Engineer: The target is a NUDIX hydrolase from Chromobacterium: MTLRVRRAARLLMLDPAGRVLLFPYQPADRVEYWFTPGGEVEDGESLADAARRECREETGHRIDDPGPPLVCSAFELTMLDGERVRALEHFFLIRVEHARLDDGGWTELERRVMGRGRWWSPAELAASGAAYFPEDLLAMLP

The starting minibinder is: MRRYPIPRAEAERLLRIIGFEIPEEFEGDFAFAEDENGNLYLVDANGNRIPFSPDDQAFLRWFLRR

Computed backbone of the complex, before any changes:
């Protein structure tokens, strides 16, 4: 009866100008879809460890203390193999000192599916009509 | 070919994420399906099918696991 739980650390990364980092997936002849950095918590990892690792791997930024999650959400979803899981999403607010990004830590799959990150001002994102995840991202930001 | 029992709302969200529009000629409900080589398709109630591109397949598998 109890669904398998998948825990993820997601990053609300803000640069000094208050812009938020999103990565795109851009299918061939279609508009891109934007999403926050982050990923699944690995075996033996705390949520904070996952936040630090994903930040380093996906952006090259190193952080010591990500603090507690700013927002937590849960939802059910069906994996492509038909398995139902309960997804627990933990969003960490991460303020960085510069906007530079390093993709040297990207996995093979990320290099295939993830494009160059972009820092969006909240006003720009709100006005853009862009598709992004999480859908309530702007409400999460301070 | 193996069909996946994904609720329609979840399937529609995934299709929207990749910008995939369901063709007007598709009849009834649709489903995701996988052949024995792991290639992913969208199928309708009559068995008409459209393959996902290799990039779309990789993204869908990655995004759901991230």
């Amino acid at each position: 009866m109890t669904l398998r739980v998948r825990r993820a650390a997601r990053l609300l990364m803000l640069d000094p100008a208050g812009r938020v980092l999103l990565f795109p997936y851009q299918p061939a002849d279609r508009v891109e879809y934007w999403f926050t950095p982050g990923g699944e918590v690995e075996d033996g990892e705390s949520l904070a460890d996952a936040a630090r690792r994903e930040c380093r791997e996906e952006t090259g930024h190193r952080i010591d203390d990500p603090g507690p999650p700013l927002v937590c959400s849960a939802f059910e979803l069906t994996m492509l193999d038909g398995e139902r899981v309960r997804a627990l999403e933990h969003f960490f607010l991460i303020r960085v000192e510069h906007a530079r990004l390093d993709d040297g830590g990207w996995t093979e799959l990320e290099r295939r599916v993830m494009g160059r990150g972009r820092w969006w001002s909240p006003a720009e994102l709100a006005a853009s009509g862009a598709a992004y995840f999480p859908e309530d991202l702007l409400a999460m930001l301070p | 070919m193996r069909r996946y029992p994904i609720p329609r709302a979840e399937a529609e969200r995934l299709l929207r994420i990749i910008g995939f529009e369901i063709p007007e000629e598709f009849e009834g409900d649709f489903a995701f399906a996988e052949d024995e080589n792991g290639n992913l398709y969208l199928v309708d109630a009559n068995g008409n099918r459209i393959p996902f591109s290799p990039d779309d397949q990789a993204f869908l598998r990655w995004f759901l696991r991230r």

Analyst: Every structure and binding outcome here is a computational prediction, not a measurement.

Engineer: What happens with P5L/L60I/R65L on the binder?

Analyst: Predicted affinity decreases sharply. Strand residue P5 only grazes target T78 and G82, while on the second helix L60 brushes target L80 and R65 skims R6, E40 and M79. The variant cannot be placed reliably, and such light contacts don't explain why. The starting design remains the incumbent.

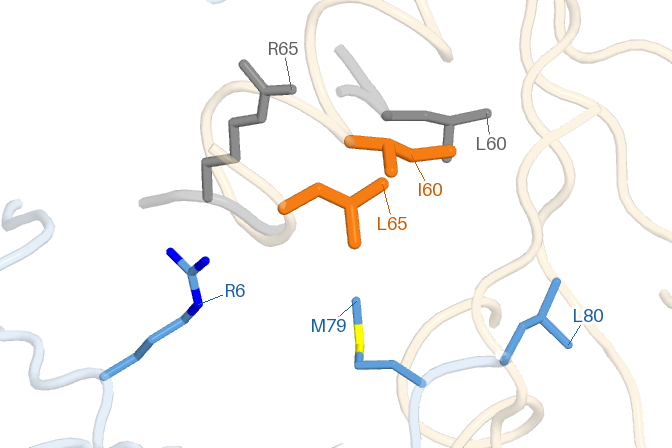
Binder swaps R65L and L60I near target R6, M79 and L80, with old side chains gray, new ones orange and target residues blue. Each close-up shows one of several predicted models, with close polar atoms joined by dashes; some don't hold up in repeat predictions, and the text doesn't count them.

Engineer: What about P54L?

Analyst: It scores level with the incumbent and isn't kept. Proline and leucine alike only brush target R112 from the second helix, so the extra hydrophobic bulk probably finds little to cover.

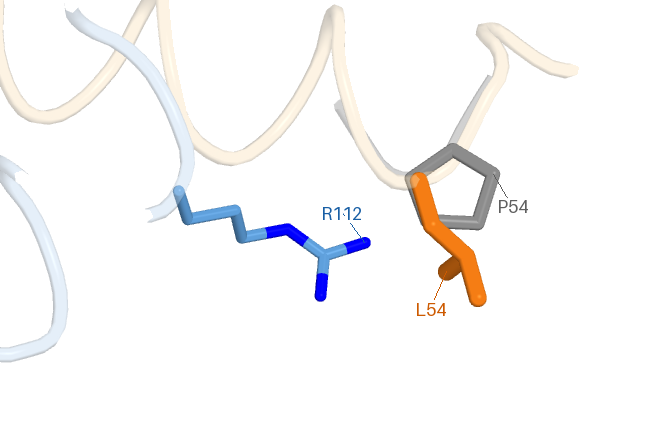
Binder swap P54L beside target R112.

Engineer: How does D56Y/L64E/R65W fare?

Analyst: It is expected to hurt badly. In the incumbent's second helix, D56 hydrogen-bonds to target Y25 and pairs with R30, L64 rests against target M79 and L80, and R65 is peripheral. No trustworthy complex emerges for the variant. Losing the aspartate's bonds or putting a charge against a greasy patch could each contribute.

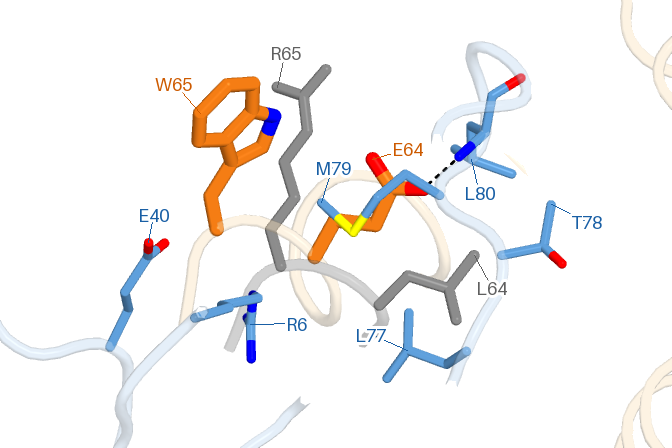
Binder swaps L64E and R65W with target R6, E40, M79 and L80.

Engineer: And Y4W/R16Q/F59K?

Analyst: That scores far below the incumbent. Binder Y4 lies against the target loop at L80 and D81, R16 grazes target E135, and F59 nestles among target Y25, F35 and V113. Lysine seems ill suited to that nonpolar site, but the variant's placement is uncertain and the swaps can't be separated.

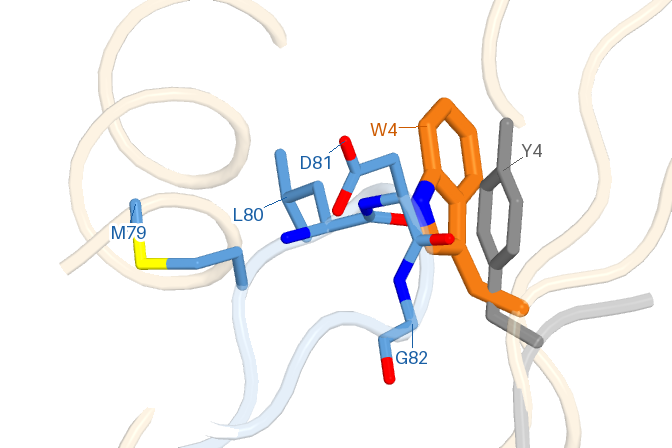
Binder swap Y4W, overlaid on the earlier design's pose, near target L80, D81 and G82.

Engineer: What does W62M do alone?

Analyst: It is predicted to diminish binding greatly. From the second helix, W62 spans target F35, L109, E110, V113 and M114. With methionine, the binder has no dependable docking position. Hydrophobicity alone seems insufficient here, and the broad, rigid ring probably matters.

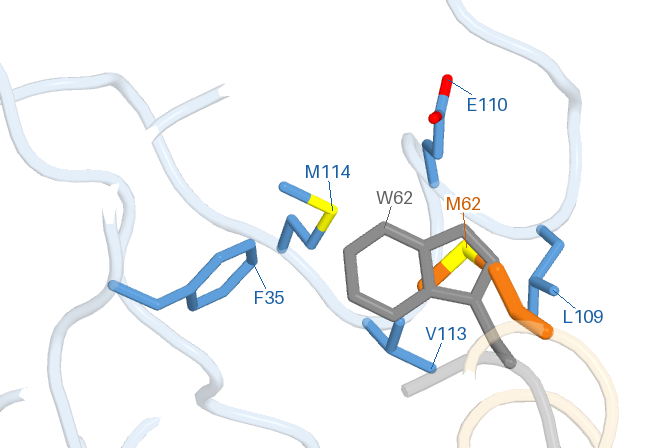
Binder swap W62M among target F35, L109, E110, V113 and M114.

Engineer: How about P5D/D55E/R65E?

Analyst: The set is computed to be very unfavorable. Binder D55 originally forms a salt bridge with target R112, whereas P5 and R65 make only glancing contact. Glutamate preserves the charge at 55 but lengthens its reach, and the other swaps make the binder more negative. Without a credible new pose, the cause stays open.

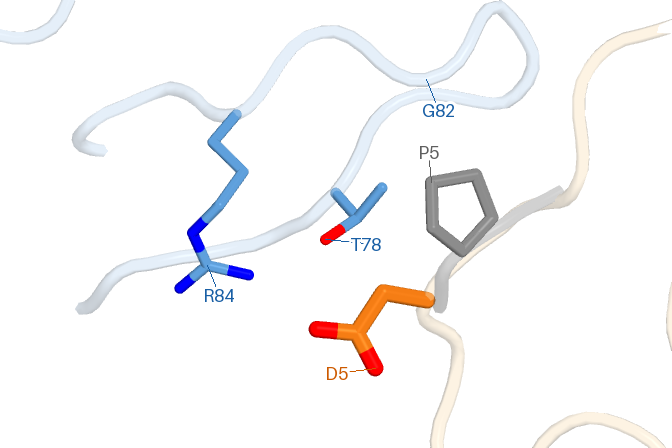
Binder swap P5D near target T78, G82 and R84.

Engineer: What comes of I17W/I18Y/R61M?

Analyst: Predicted affinity decreases steeply. On the first helix, W17 keeps isoleucine's contact with target Y33 and adds F133. However, Y18 gives up I18's contact with target Y25 and its backbone hydrogen bond to R30. M61 meets target L80 as arginine does, though binder Y4 loses it. The losses at 18 may outweigh the gains, but this round doesn't isolate them.

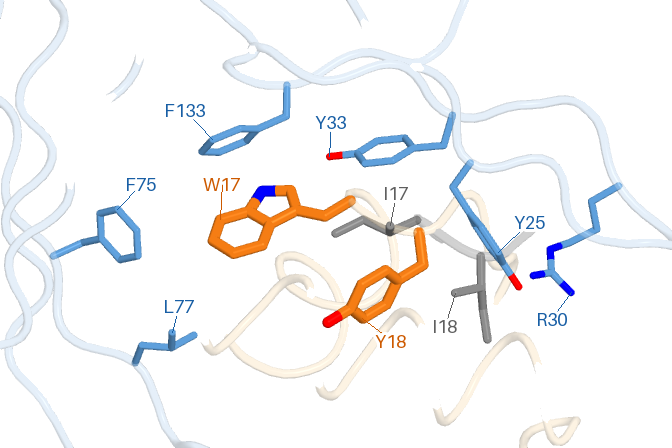
Binder swaps I17W and I18Y with target Y25, R30, Y33 and F133.

Engineer: And F59V by itself?

Analyst: It is expected to hurt considerably. Valine still touches target Y25 and V113 but no longer reaches F35. Nearby, binder D56 loses its hydrogen bonds to target Y25, and A58 leaves target R112. The phenyl ring apparently both fills an aromatic site and seats this stretch of helix.

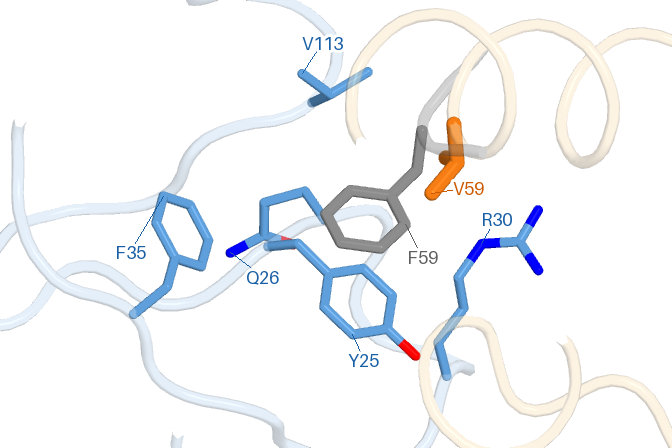
Binder swap F59V among target Y25, F35 and V113.

Engineer: What does L64M do?

Analyst: It is predicted to boost binding, and the variant becomes the incumbent. Methionine retains leucine's backbone hydrogen bond to target R6 and its contacts with M79 and L80, while also reaching L77. Its longer, flexible chain may follow this hydrophobic surface better. Binder Y4 also trades target L80 for G82.

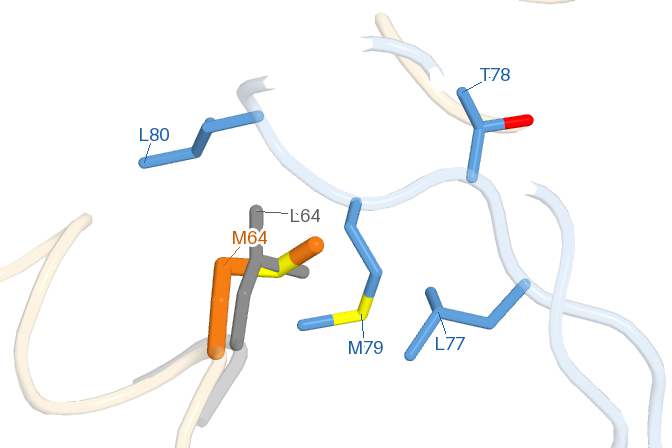
Binder swap L64M beside target L77, M79 and L80.

Engineer: With M64 in place, how does E10W fare?

Analyst: It scores far below the incumbent. On the first helix, tryptophan still touches target L77 and bonds to the T78 backbone. It sacrifices glutamate's hydrogen bond to the T78 side chain and the salt bridge with target R84, and binder M64 loses L77. Added bulk seems a poor substitute for those polar partnerships.

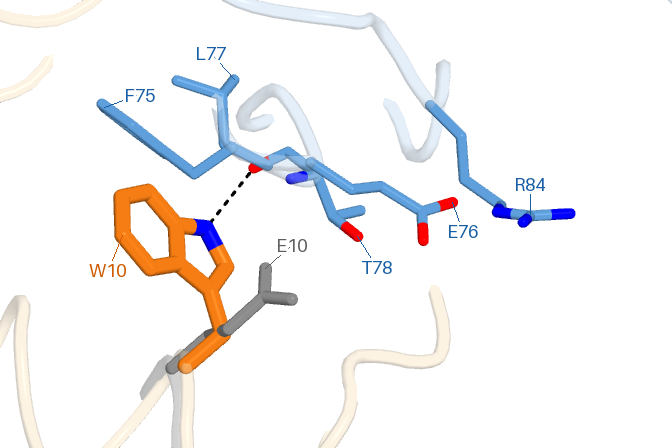
Binder swap E10W with target L77, T78 and R84.

Engineer: What about Y4S/G19W/R61V?

Analyst: That is computed to be unfavorable. S4 replaces tyrosine's contact with target D81 and G82 by a hydrogen bond to the L80 backbone. In a binder loop, W19 lies against target R30 and V31 and bonds to the V31 backbone, where glycine hardly reaches R30. V61 retains little of arginine's contact with target L80. The losses may dominate, but no single swap can be blamed.

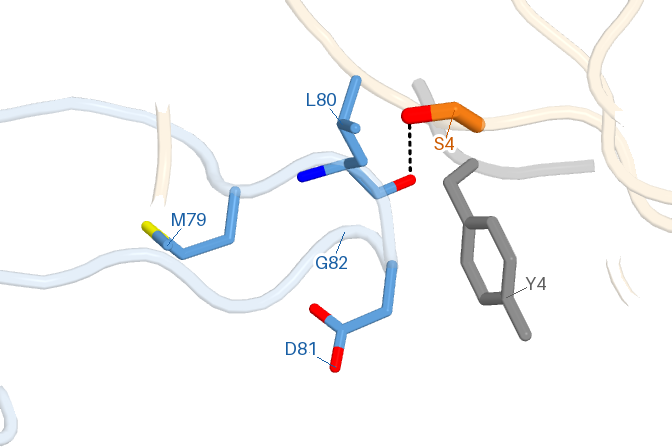
Binder swap Y4S near target L80, D81 and G82.

Engineer: How does E10L/R13K/R66K turn out?

Analyst: It is predicted to diminish binding severely, leaving no reliable arrangement. In the incumbent, R13 leans on target F133, while terminal R66 touches target F35 and hydrogen-bonds to the T36 and G38 backbones. Lysine may not reproduce arginine's spread of donors, and leucine cannot make binder E10's salt bridge. Either could matter.

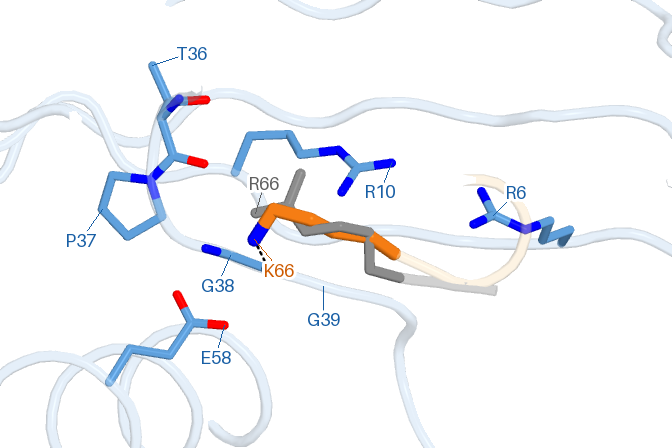
Binder swap R66K near target R10, T36 and G38.

Engineer: And Y4A/I6H/I17M?

Analyst: Predicted affinity increases, so these swaps join M64 in the incumbent. Loop residue H6 keeps isoleucine's contact with target T78, adds L80, and hydrogen-bonds to the T78 and M79 backbones. A4 retains target D81 but not G82, and M17 still meets target Y33. Elsewhere, binder D55 gains a backbone bond to target Y25, F63 takes over target F133 from R13, and I18 and D56 lose their bonds to target R30. Histidine's pairing with exposed backbone is a plausible benefit, though it isn't tested alone.

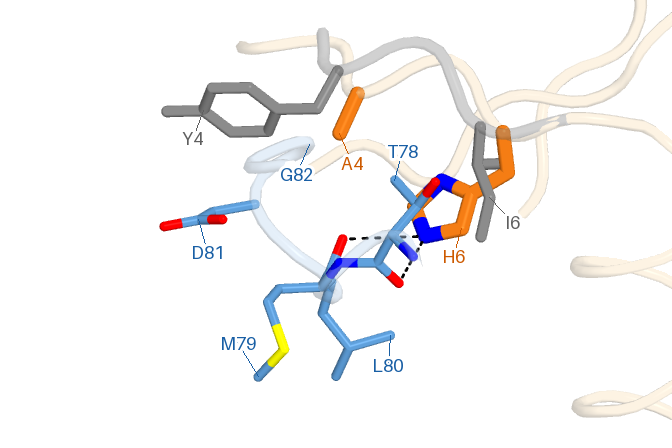
Binder swaps I6H and Y4A along target T78, M79, L80 and D81.

Engineer: From there, what does L60Y/R61V/R66W do?

Analyst: It is expected to hurt a great deal. Y60 engages target L80 more fully than leucine, while position 61 moves from L80 to target L109. W66 keeps target F35 and adds F133, but lacks arginine's bond to the G38 backbone. Binder H6 also loses its bond to target T78, W62 loses target E110, and F63 loses target Y33. The new contacts may come at the cost of the wider fit.

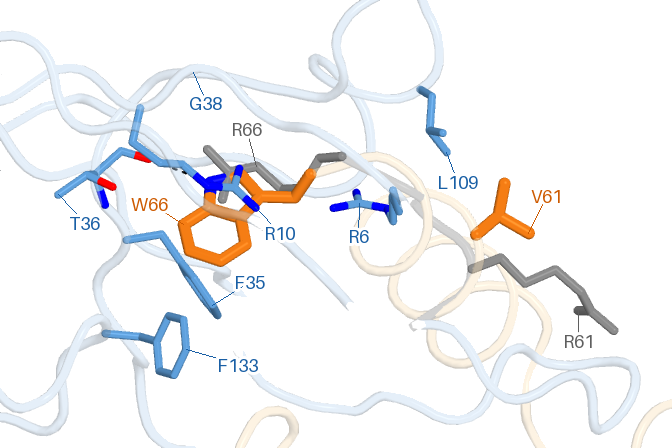
Binder swaps R66W and R61V with target R10, F35, G38, L109 and F133.

Engineer: How about M17A/D55E/F59V?

Analyst: It scores far below the incumbent, with no convincing placement. The swaps alter the residues meeting target Y33, R112 and the Y25, F35 and V113 cluster, respectively. F59V is a likely contributor, given its earlier result alone, but the others may add to the damage.

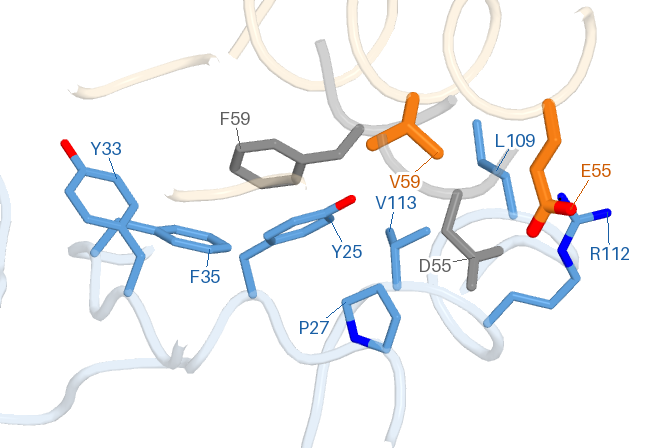
Binder swaps F59V and D55E near target Y25, F35, R112 and V113.

Engineer: What happens with D56M?

Analyst: The swap is computed to be strongly unfavorable. Aspartate hydrogen-bonds to target Y25 through both backbone and side chain, whereas methionine merely skims Y25 and R30. Binder P54 and D55 lose their backbone bonds to target R112 and Y25, and F59 loses target V113. The small polar residue probably positions the start of this helix.

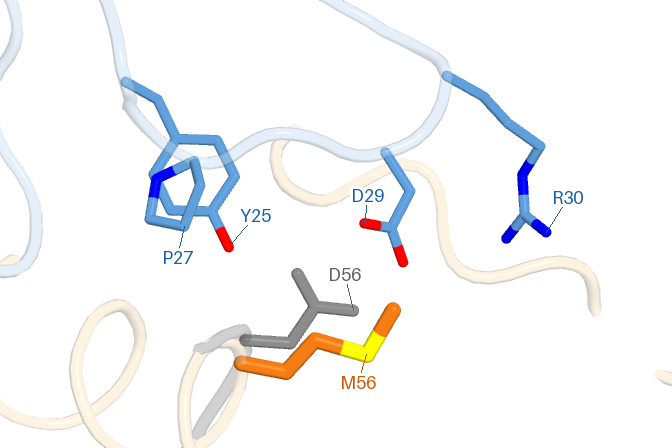
Binder swap D56M beside target Y25 and R30.

Engineer: Which design is best overall?

Analyst: The one carrying Y4A/I6H/I17M/L64M, which scores far above the start and has a confidently predicted interface: MRRAPHPRAEAERLLRMIGFEIPEEFEGDFAFAEDENGNLYLVDANGNRIPFSPDDQAFLRWFMRR

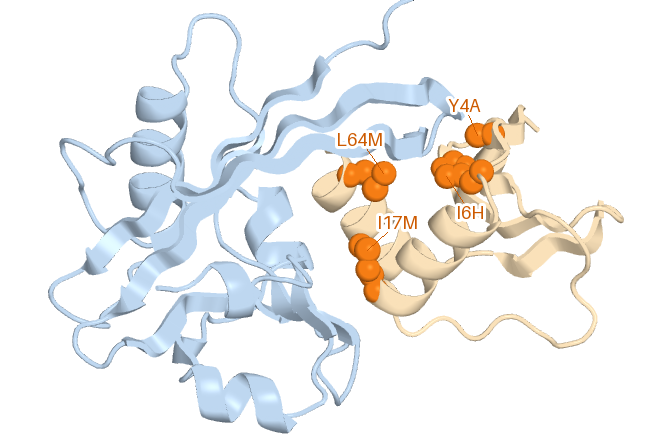
The whole final complex, with the target pale blue, the binder pale orange and side chains that differ from the start as orange spheres.

Engineer: So what does this target want from a binder?

Analyst: The predictions favor large aromatics on the second helix: F59 against target Y25, F35 and V113, and W62 bridging target F35 and the helix around L109 to V113. They also favor acidic anchors, with binder E10 meeting target T78 and R84, and D56 bonding to target Y25. At binder position 64, flexible methionine is preferred to leucine beside target M79 and L80. Single swaps support each of these choices.

The evidence is less direct for binder H6 along the target's T78 and M79 backbone, favored together with A4 and M17, and for keeping R66 by target T36 and G38, since these change only in combinations.

The predictions argue against shrinking the aromatics at 59 and 62, replacing the acids at 10 and 56 with hydrophobic residues, or adding bulk that gains local contacts while disturbing established ones.